Q: Which surface of the target does the binder cover? The target is a histidine kinase from Tetragenococcus halophilus, possibly just one domain of it.

Target sequence: MAKRLEILVVCGNGAVTSTVVLNKIKDALQKEGIQAKITQKRVAEGAQALESKKFDLAVSTAGQNFAQDSDVPVLNGVPFLTGVGQESVISQIVELAND

Starting minibinder sequence: SRYARELADHARYLLPGVSPVLAEKFARAILTGDYTDVKKIMGEDNFRSFMIFLLDEFAAYRNQ

In silico complex, binder last:
């Protein structure tokens, strides 16, 4: 049975941008046939989210500092906003789903 | 202006490392006011999304 990924999406200030990132990740993973549960948090809540629950990866538009004490891989979410380079980020998510 | 230069610099900071061409084009667009090329590359929806993101992040940056 395919593993259900636990993904943390972290954005700074904009609810609009976090929704865009979340929806693009959902659409991409659906096309790949990957099941995922996505939790959306602001960067101020990111470290607490990582402490309260185990995640397979995080996708962040707000840097990596919130995860500096965690082993969770952090991928850049900005390509989902620009539409440029998002295929590379999707490939990295797919690779992590197969681990 | 100083505001435009700082905003352009912040766009270079925020854009993904895999597209240095986009980073330079976006910075130039901010300085010139001509967004034609970046809109063609990104499409209108992505341009709007990134512009909102940039302005929100720049406002937060300036308040530090």
């Amino acid at each position: 049975m395919a593993k259900r990924l636990e993904i943390l999406v972290v954005c700074g200030n904009g609810a609009v941008t976090s929704t865009v990132v979340l929806n693009k990740i959902k659409d991409a993973l659906q096309k790949e046939g990957i099941q995922a549960k996505i939790t959306q948090k602001r960067v101020a809540e990111g470290a607490q989210a990582l402490e309260s629950k185990k995640f397979d990866l995080a996708v962040s538009t707000a840097g990596q500092n919130f995860a500096q004490d965690s082993d969770v891989p952090v991928l850049n979410g900005v390509p989902f906003l620009t539409g440029v380079g998002q295929e590379s980020v999707i490939s990295q998510i797919v690779e992590l789903a197969n681990d | 202006s100083r505001y435009a230069r700082e905003l352009a610099d912040h766009a270079r900071y925020l854009l993904p490392g895999v597209s240095p061409v986009l980073a330079e084009k976006f910075a130039r667009a901010i300085l010139t006011g001509d967004y034609t090329d970046v809109k063609k590359i990104m499409g209108e929806d992505n341009f709007r999304s990134f512009m909102i993101f940039l302005l929100d992040e720049f406002a937060a940056y300036r308040n530090q």

A: It covers a patch of helices and loops, including target T17, V20, K24, T61, V78, L81, T82 and V84, with the G12–N13–G14 loop at the edge. Binder helix 4 supplies N46, F50 and F53, helix 2 supplies L22, and helix 3 supplies M42. All structures and binding outcomes here are computed, not measured. Each candidate is compared with the incumbent, the best design so far.

Q: If F50P/D56E goes into the binder, is the modelled complex more or less stable?

A: Far less stable, with no reliable binding arrangement. Binder F50 rests against target V78 and T82, while D56 only grazes the target loop. Proline removes the aromatic ring and probably distorts helix 4, though the two mutations are not separated.

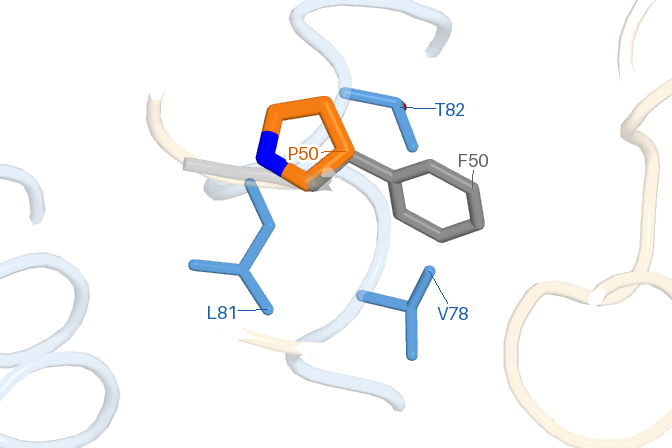
F50P near target V78, L81 and T82, with the old side chain gray, the new one orange and target residues blue. Here and below, any dashes link polar atoms that lie close in one sampled model; a bond that most other predictions lack is treated as absent in the text.

Q: Tell me whether L14G/F53E leaves predicted binding better or worse.

A: Much worse; the model cannot place the binder convincingly. Binder F53 sits among target T17, T61, V78 and L81, where burying a charge is likely costly. Glycine may also loosen binder helix 1, where L14 only brushes target V78.

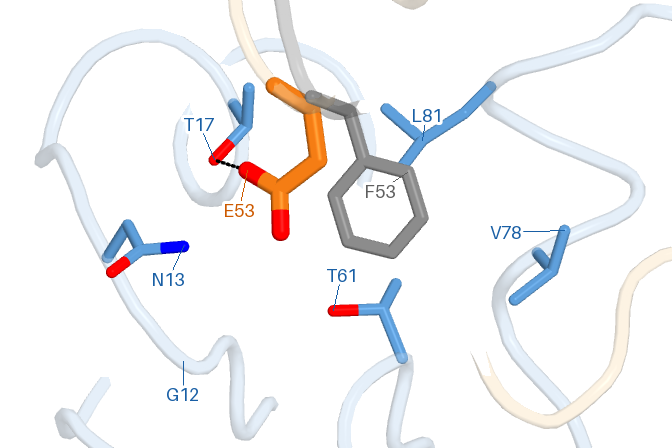
F53E with target T17, T61, V78 and L81.

Q: Does L15H/D56E strengthen predicted binding?

A: No, it gets weaker. Binder H15 loses leucine's faint contact with target V78 and T82. The longer E56 lies against target G14 and hydrogen-bonds to T17, and binder I52 reaches target V16. These gains leave the decline unexplained.

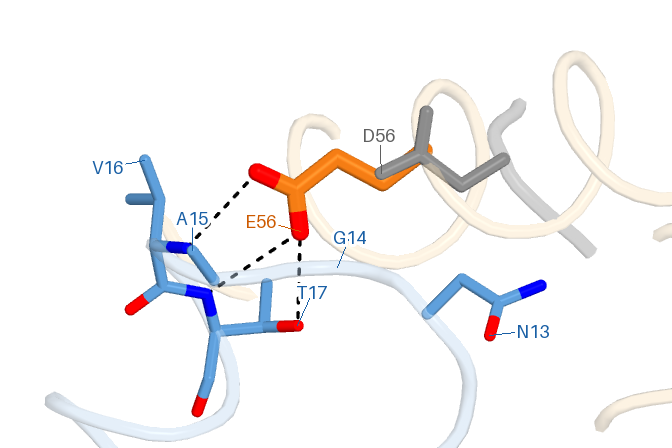
D56E beside target N13 through T17.

Q: With S49D/F53M, is the modelled complex more or less stable?

A: Much less stable, and its geometry becomes uncertain. Binder S49 lightly touches target T17, V20 and L81, a largely nonpolar setting for aspartate. Methionine keeps binder position 53 hydrophobic but lacks the broad, rigid ring. Either change could be responsible.

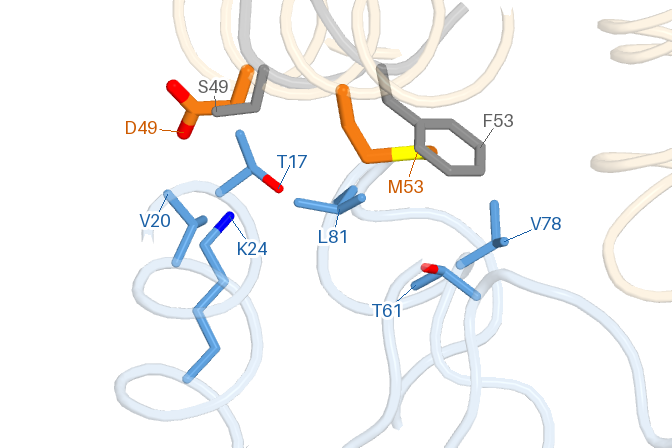
S49D/F53M with target T17, V20, K24, T61, V78 and L81.

Q: Is P20K/S49I predicted to bind better or worse than the incumbent?

A: Better, so both mutations carry forward. Binder I49 nestles against target V20 and L81, which serine hardly reaches. Further along helix 4, binder D56 meets target G14, E57 hydrogen-bonds to the backbone of target N13, and A60 leans on that asparagine. Filling a hydrophobic gap is a plausible cause. Binder position 20 has no lasting target contact with either residue, but an indirect contribution remains possible.

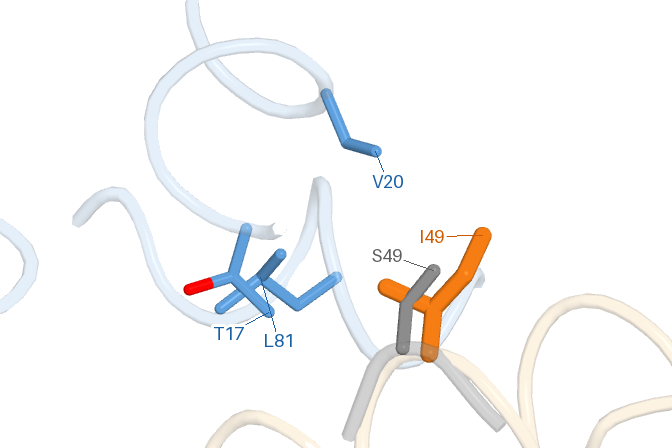
S49I with target T17, V20 and L81.

Q: Does L22Y/F50A strengthen binding in the model?

A: No, it weakens greatly, and no trustworthy complex emerges. Binder L22 fits against target T82 and V84, where tyrosine may be too bulky. Alanine at binder position 50 probably leaves a hollow over target V78 and T82.

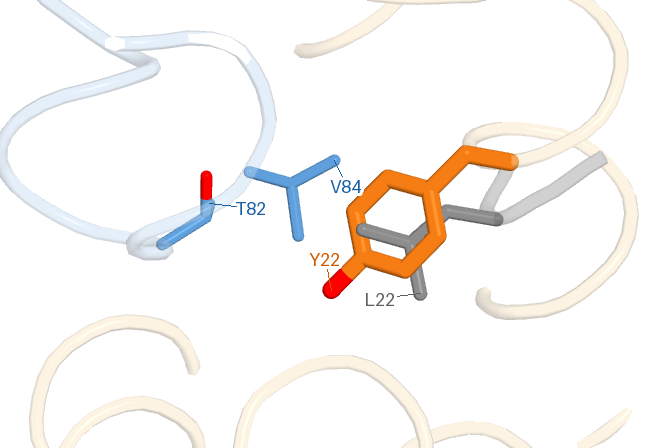
L22Y with target T82 and V84.

Q: Would N46V/F53T make the predicted complex more or less stable?

A: Far less stable, without a dependable placement. Binder N46 hydrogen-bonds to target K24 and contacts T82; a valine side chain cannot make that bond. Threonine is probably too small to span the target residues around binder F53. The two losses cannot be weighed separately.

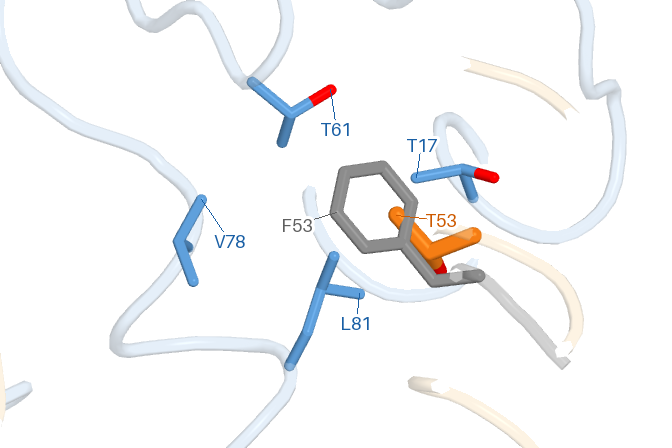
F53T with target T17, T61, V78 and L81.

Q: Tell me whether L22F/F50R makes modelled binding better or worse.

A: Much worse, and how the partners meet is unresolved. Phenylalanine keeps binder position 22 nonpolar but may crowd target T82 and V84. Arginine at binder position 50 brings a charge to target V78, a surface that seems better suited to a hydrophobic ring.

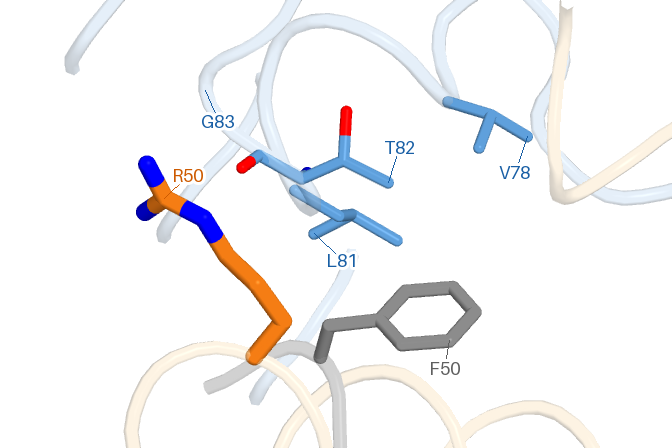
F50R with target V78, L81, T82 and G83.

Q: Does L22M/A60E strengthen predicted binding?

A: No, it gets much weaker. Binder M22 fails to hold leucine's contacts with target T82 and V84, and binder V18 also loses that threonine. Binder E60 hydrogen-bonds to target N13 and binder N46 to the backbone of target T82, but binder E57 loses its bond to the target N13 backbone. The new bonds apparently cannot offset the losses, which suggests leucine's branched shape matters.

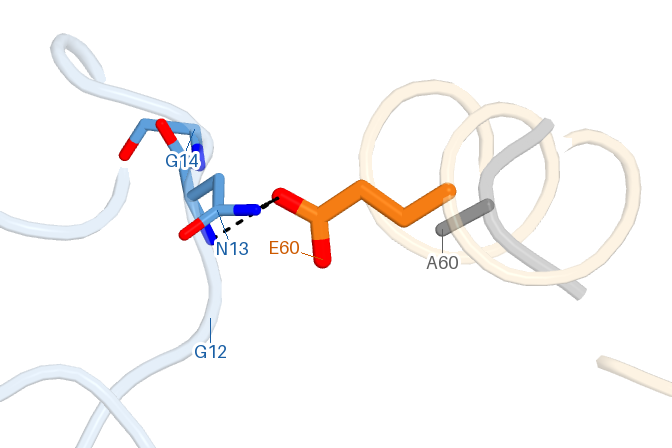
A60E beside target G12, N13 and G14.

Q: With Y35F/I52T, is the modelled complex more or less stable?

A: Less stable. Binder I52 lies against target T17, a contact the smaller, more polar threonine gives up, and binder D56 loses target G14. That looser fit along helix 4 is the likelier cause, since binder position 35 in helix 3 makes no consistent target contact before or after.

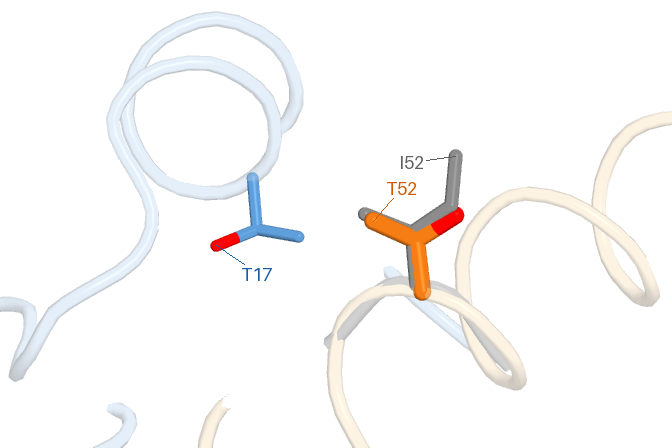
I52T with target T17.

Q: Does L14Q/P16I leave predicted binding better or worse?

A: Better, and this candidate becomes the incumbent. Binder Q14 skims target T61 as well as V78, position 16 still has no regular target contact, and binder V18 loses target T82. The contacts do not explain the gain. Replacing proline might help binder helix 1 settle, but that is conjecture.

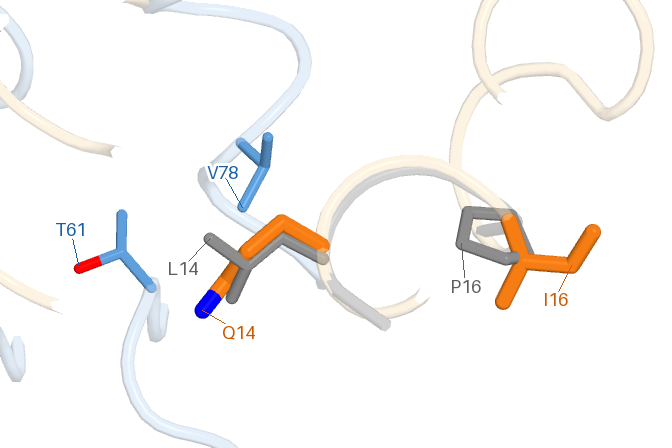
L14Q/P16I with target T61 and V78.

Q: Does L15Y/G17A strengthen modelled binding?

A: No, it becomes much weaker. Binder Y15 loses leucine's light touch on target T82, while A17, like glycine, only grazes target N76. Binder E57 gains target G12, but binder V18 comes away from target V78. The larger side chains may displace helix 1, though these modest contact changes hardly account for so large a drop.

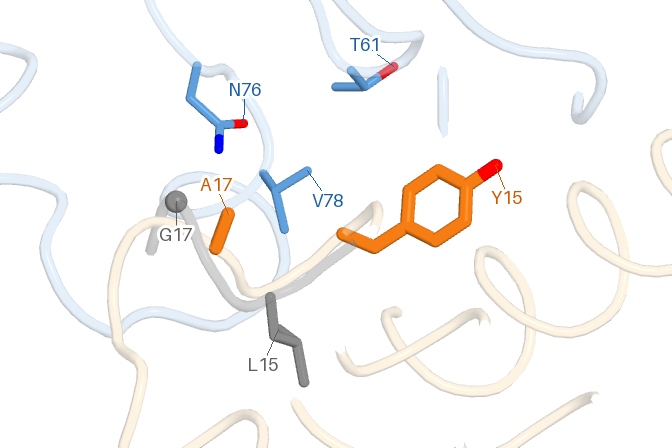
L15Y/G17A with target T61, N76 and V78, the old binder laid onto the new pose.

Q: If Q14L/M42Q goes in, is the predicted complex more or less stable?

A: About equally stable, so the incumbent stays. Binder Q42 trades methionine's packing against target T82 for a hydrogen bond to its backbone, and binder N46 gains target G83. The restored binder L14 just brushes target V78. Both positions seem to allow polar or nonpolar residues, although opposing effects could be cancelling.

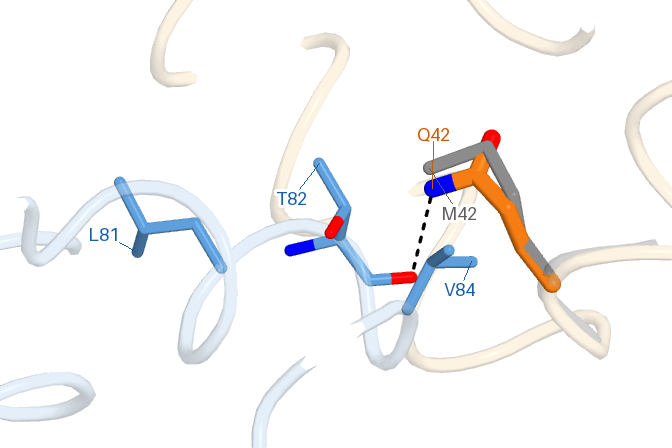
M42Q with target L81, T82 and V84.

Q: Tell me whether I41V/E57K leaves predicted binding better or worse.

A: Worse. Binder E57 hydrogen-bonds to target N13, including its backbone, whereas K57 only skirts target G12, T61 and A62. Binder I52 also loses target T17. Lysine's side chain cannot accept hydrogen bonds, which probably matters more than the shortening at binder position 41, whose contact with target V84 stays marginal.

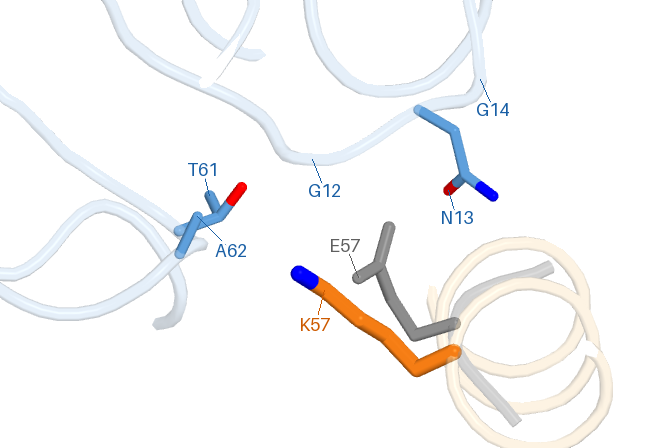
E57K with target G12, N13, G14, T61 and A62.

Q: Does L22S/M42I strengthen binding in the model?

A: No, it falls sharply. Binder I42 keeps the contact with target T82, but S22 no longer holds target T82 or V84. Binder V18 loses target V84, and binder F53 loses target V78. Serine is the likelier cause, being too small and polar to replace leucine.

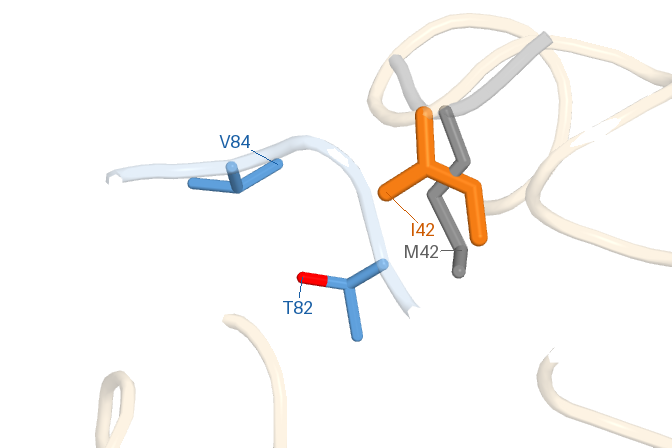
M42I with target T82 and V84.

Q: Would Q14V/F50Q make the modelled complex more or less stable?

A: Far less stable, with no credible docking. Binder Q14 only skims the target, so suspicion falls on replacing F50, whose ring covers target V78 and T82, with a flexible polar amide.

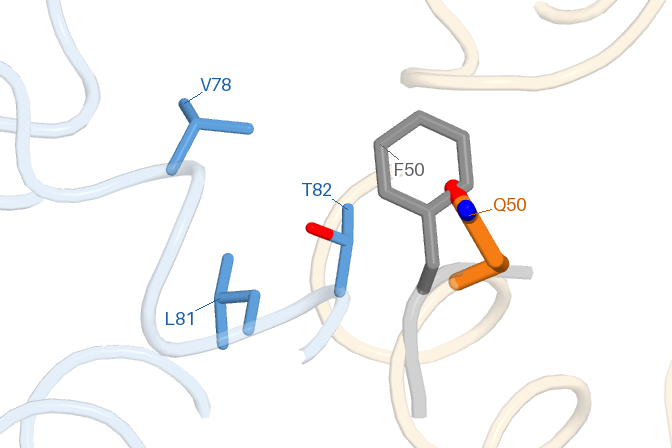
F50Q with target V78, L81 and T82.

Q: Is L22P/I41V predicted to bind better or worse than the incumbent?

A: Much worse. Binder P22 gives up target T82 and V84 and may kink helix 2, while V41 still only brushes target V84. Binder K20 and V21 now meet that valine in place of V18, and binder E57 gains target G12. This shift apparently cannot replace leucine's fit.

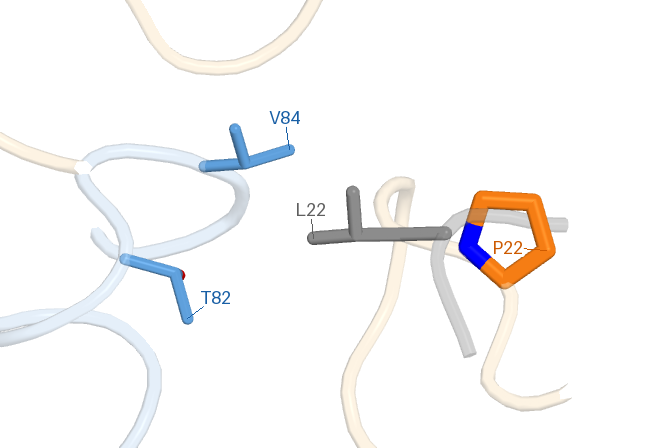
L22P with target T82 and V84.

Q: Which design comes out best overall?

A: The one carrying L14Q/P16I/P20K/S49I. It is predicted to bind far better than the starting design, and its interface is modelled with confidence.

Final sequence: SRYARELADHARYQLIGVSKVLAEKFARAILTGDYTDVKKIMGEDNFRIFMIFLLDEFAAYRNQ

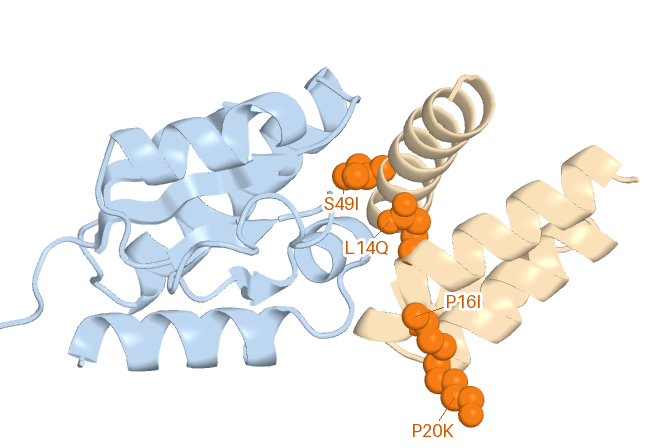
The whole final complex, with the target pale blue, the binder pale orange and side chains that differ from the start as orange spheres.

Q: What does this target want from a binder?

A: The predictions favor a closely fitted hydrophobic center: binder F50 over target V78 and T82, binder F53 among target T17, T61, V78 and L81, and binder L22 against target T82 and V84. Every candidate replacing one of these three fares far worse, though always with a second mutation present. Branched nonpolar side chains extend the center, with binder I49 on target V20 and L81, binder I52 on target T17, and binder V18 on target V78, P79 and V84.

At the rim, the predictions favor hydrogen-bond acceptors: binder N46 for target K24, and binder E57 for target N13, with A60 alongside. Binder position 42 appears to accept methionine or glutamine against target T82. The changes to avoid are charges, prolines or smaller residues in the center, even conservative swaps for binder L22, and a positive charge at binder position 57. Extra hydrogen bonds at the rim do not appear to make up for lost packing.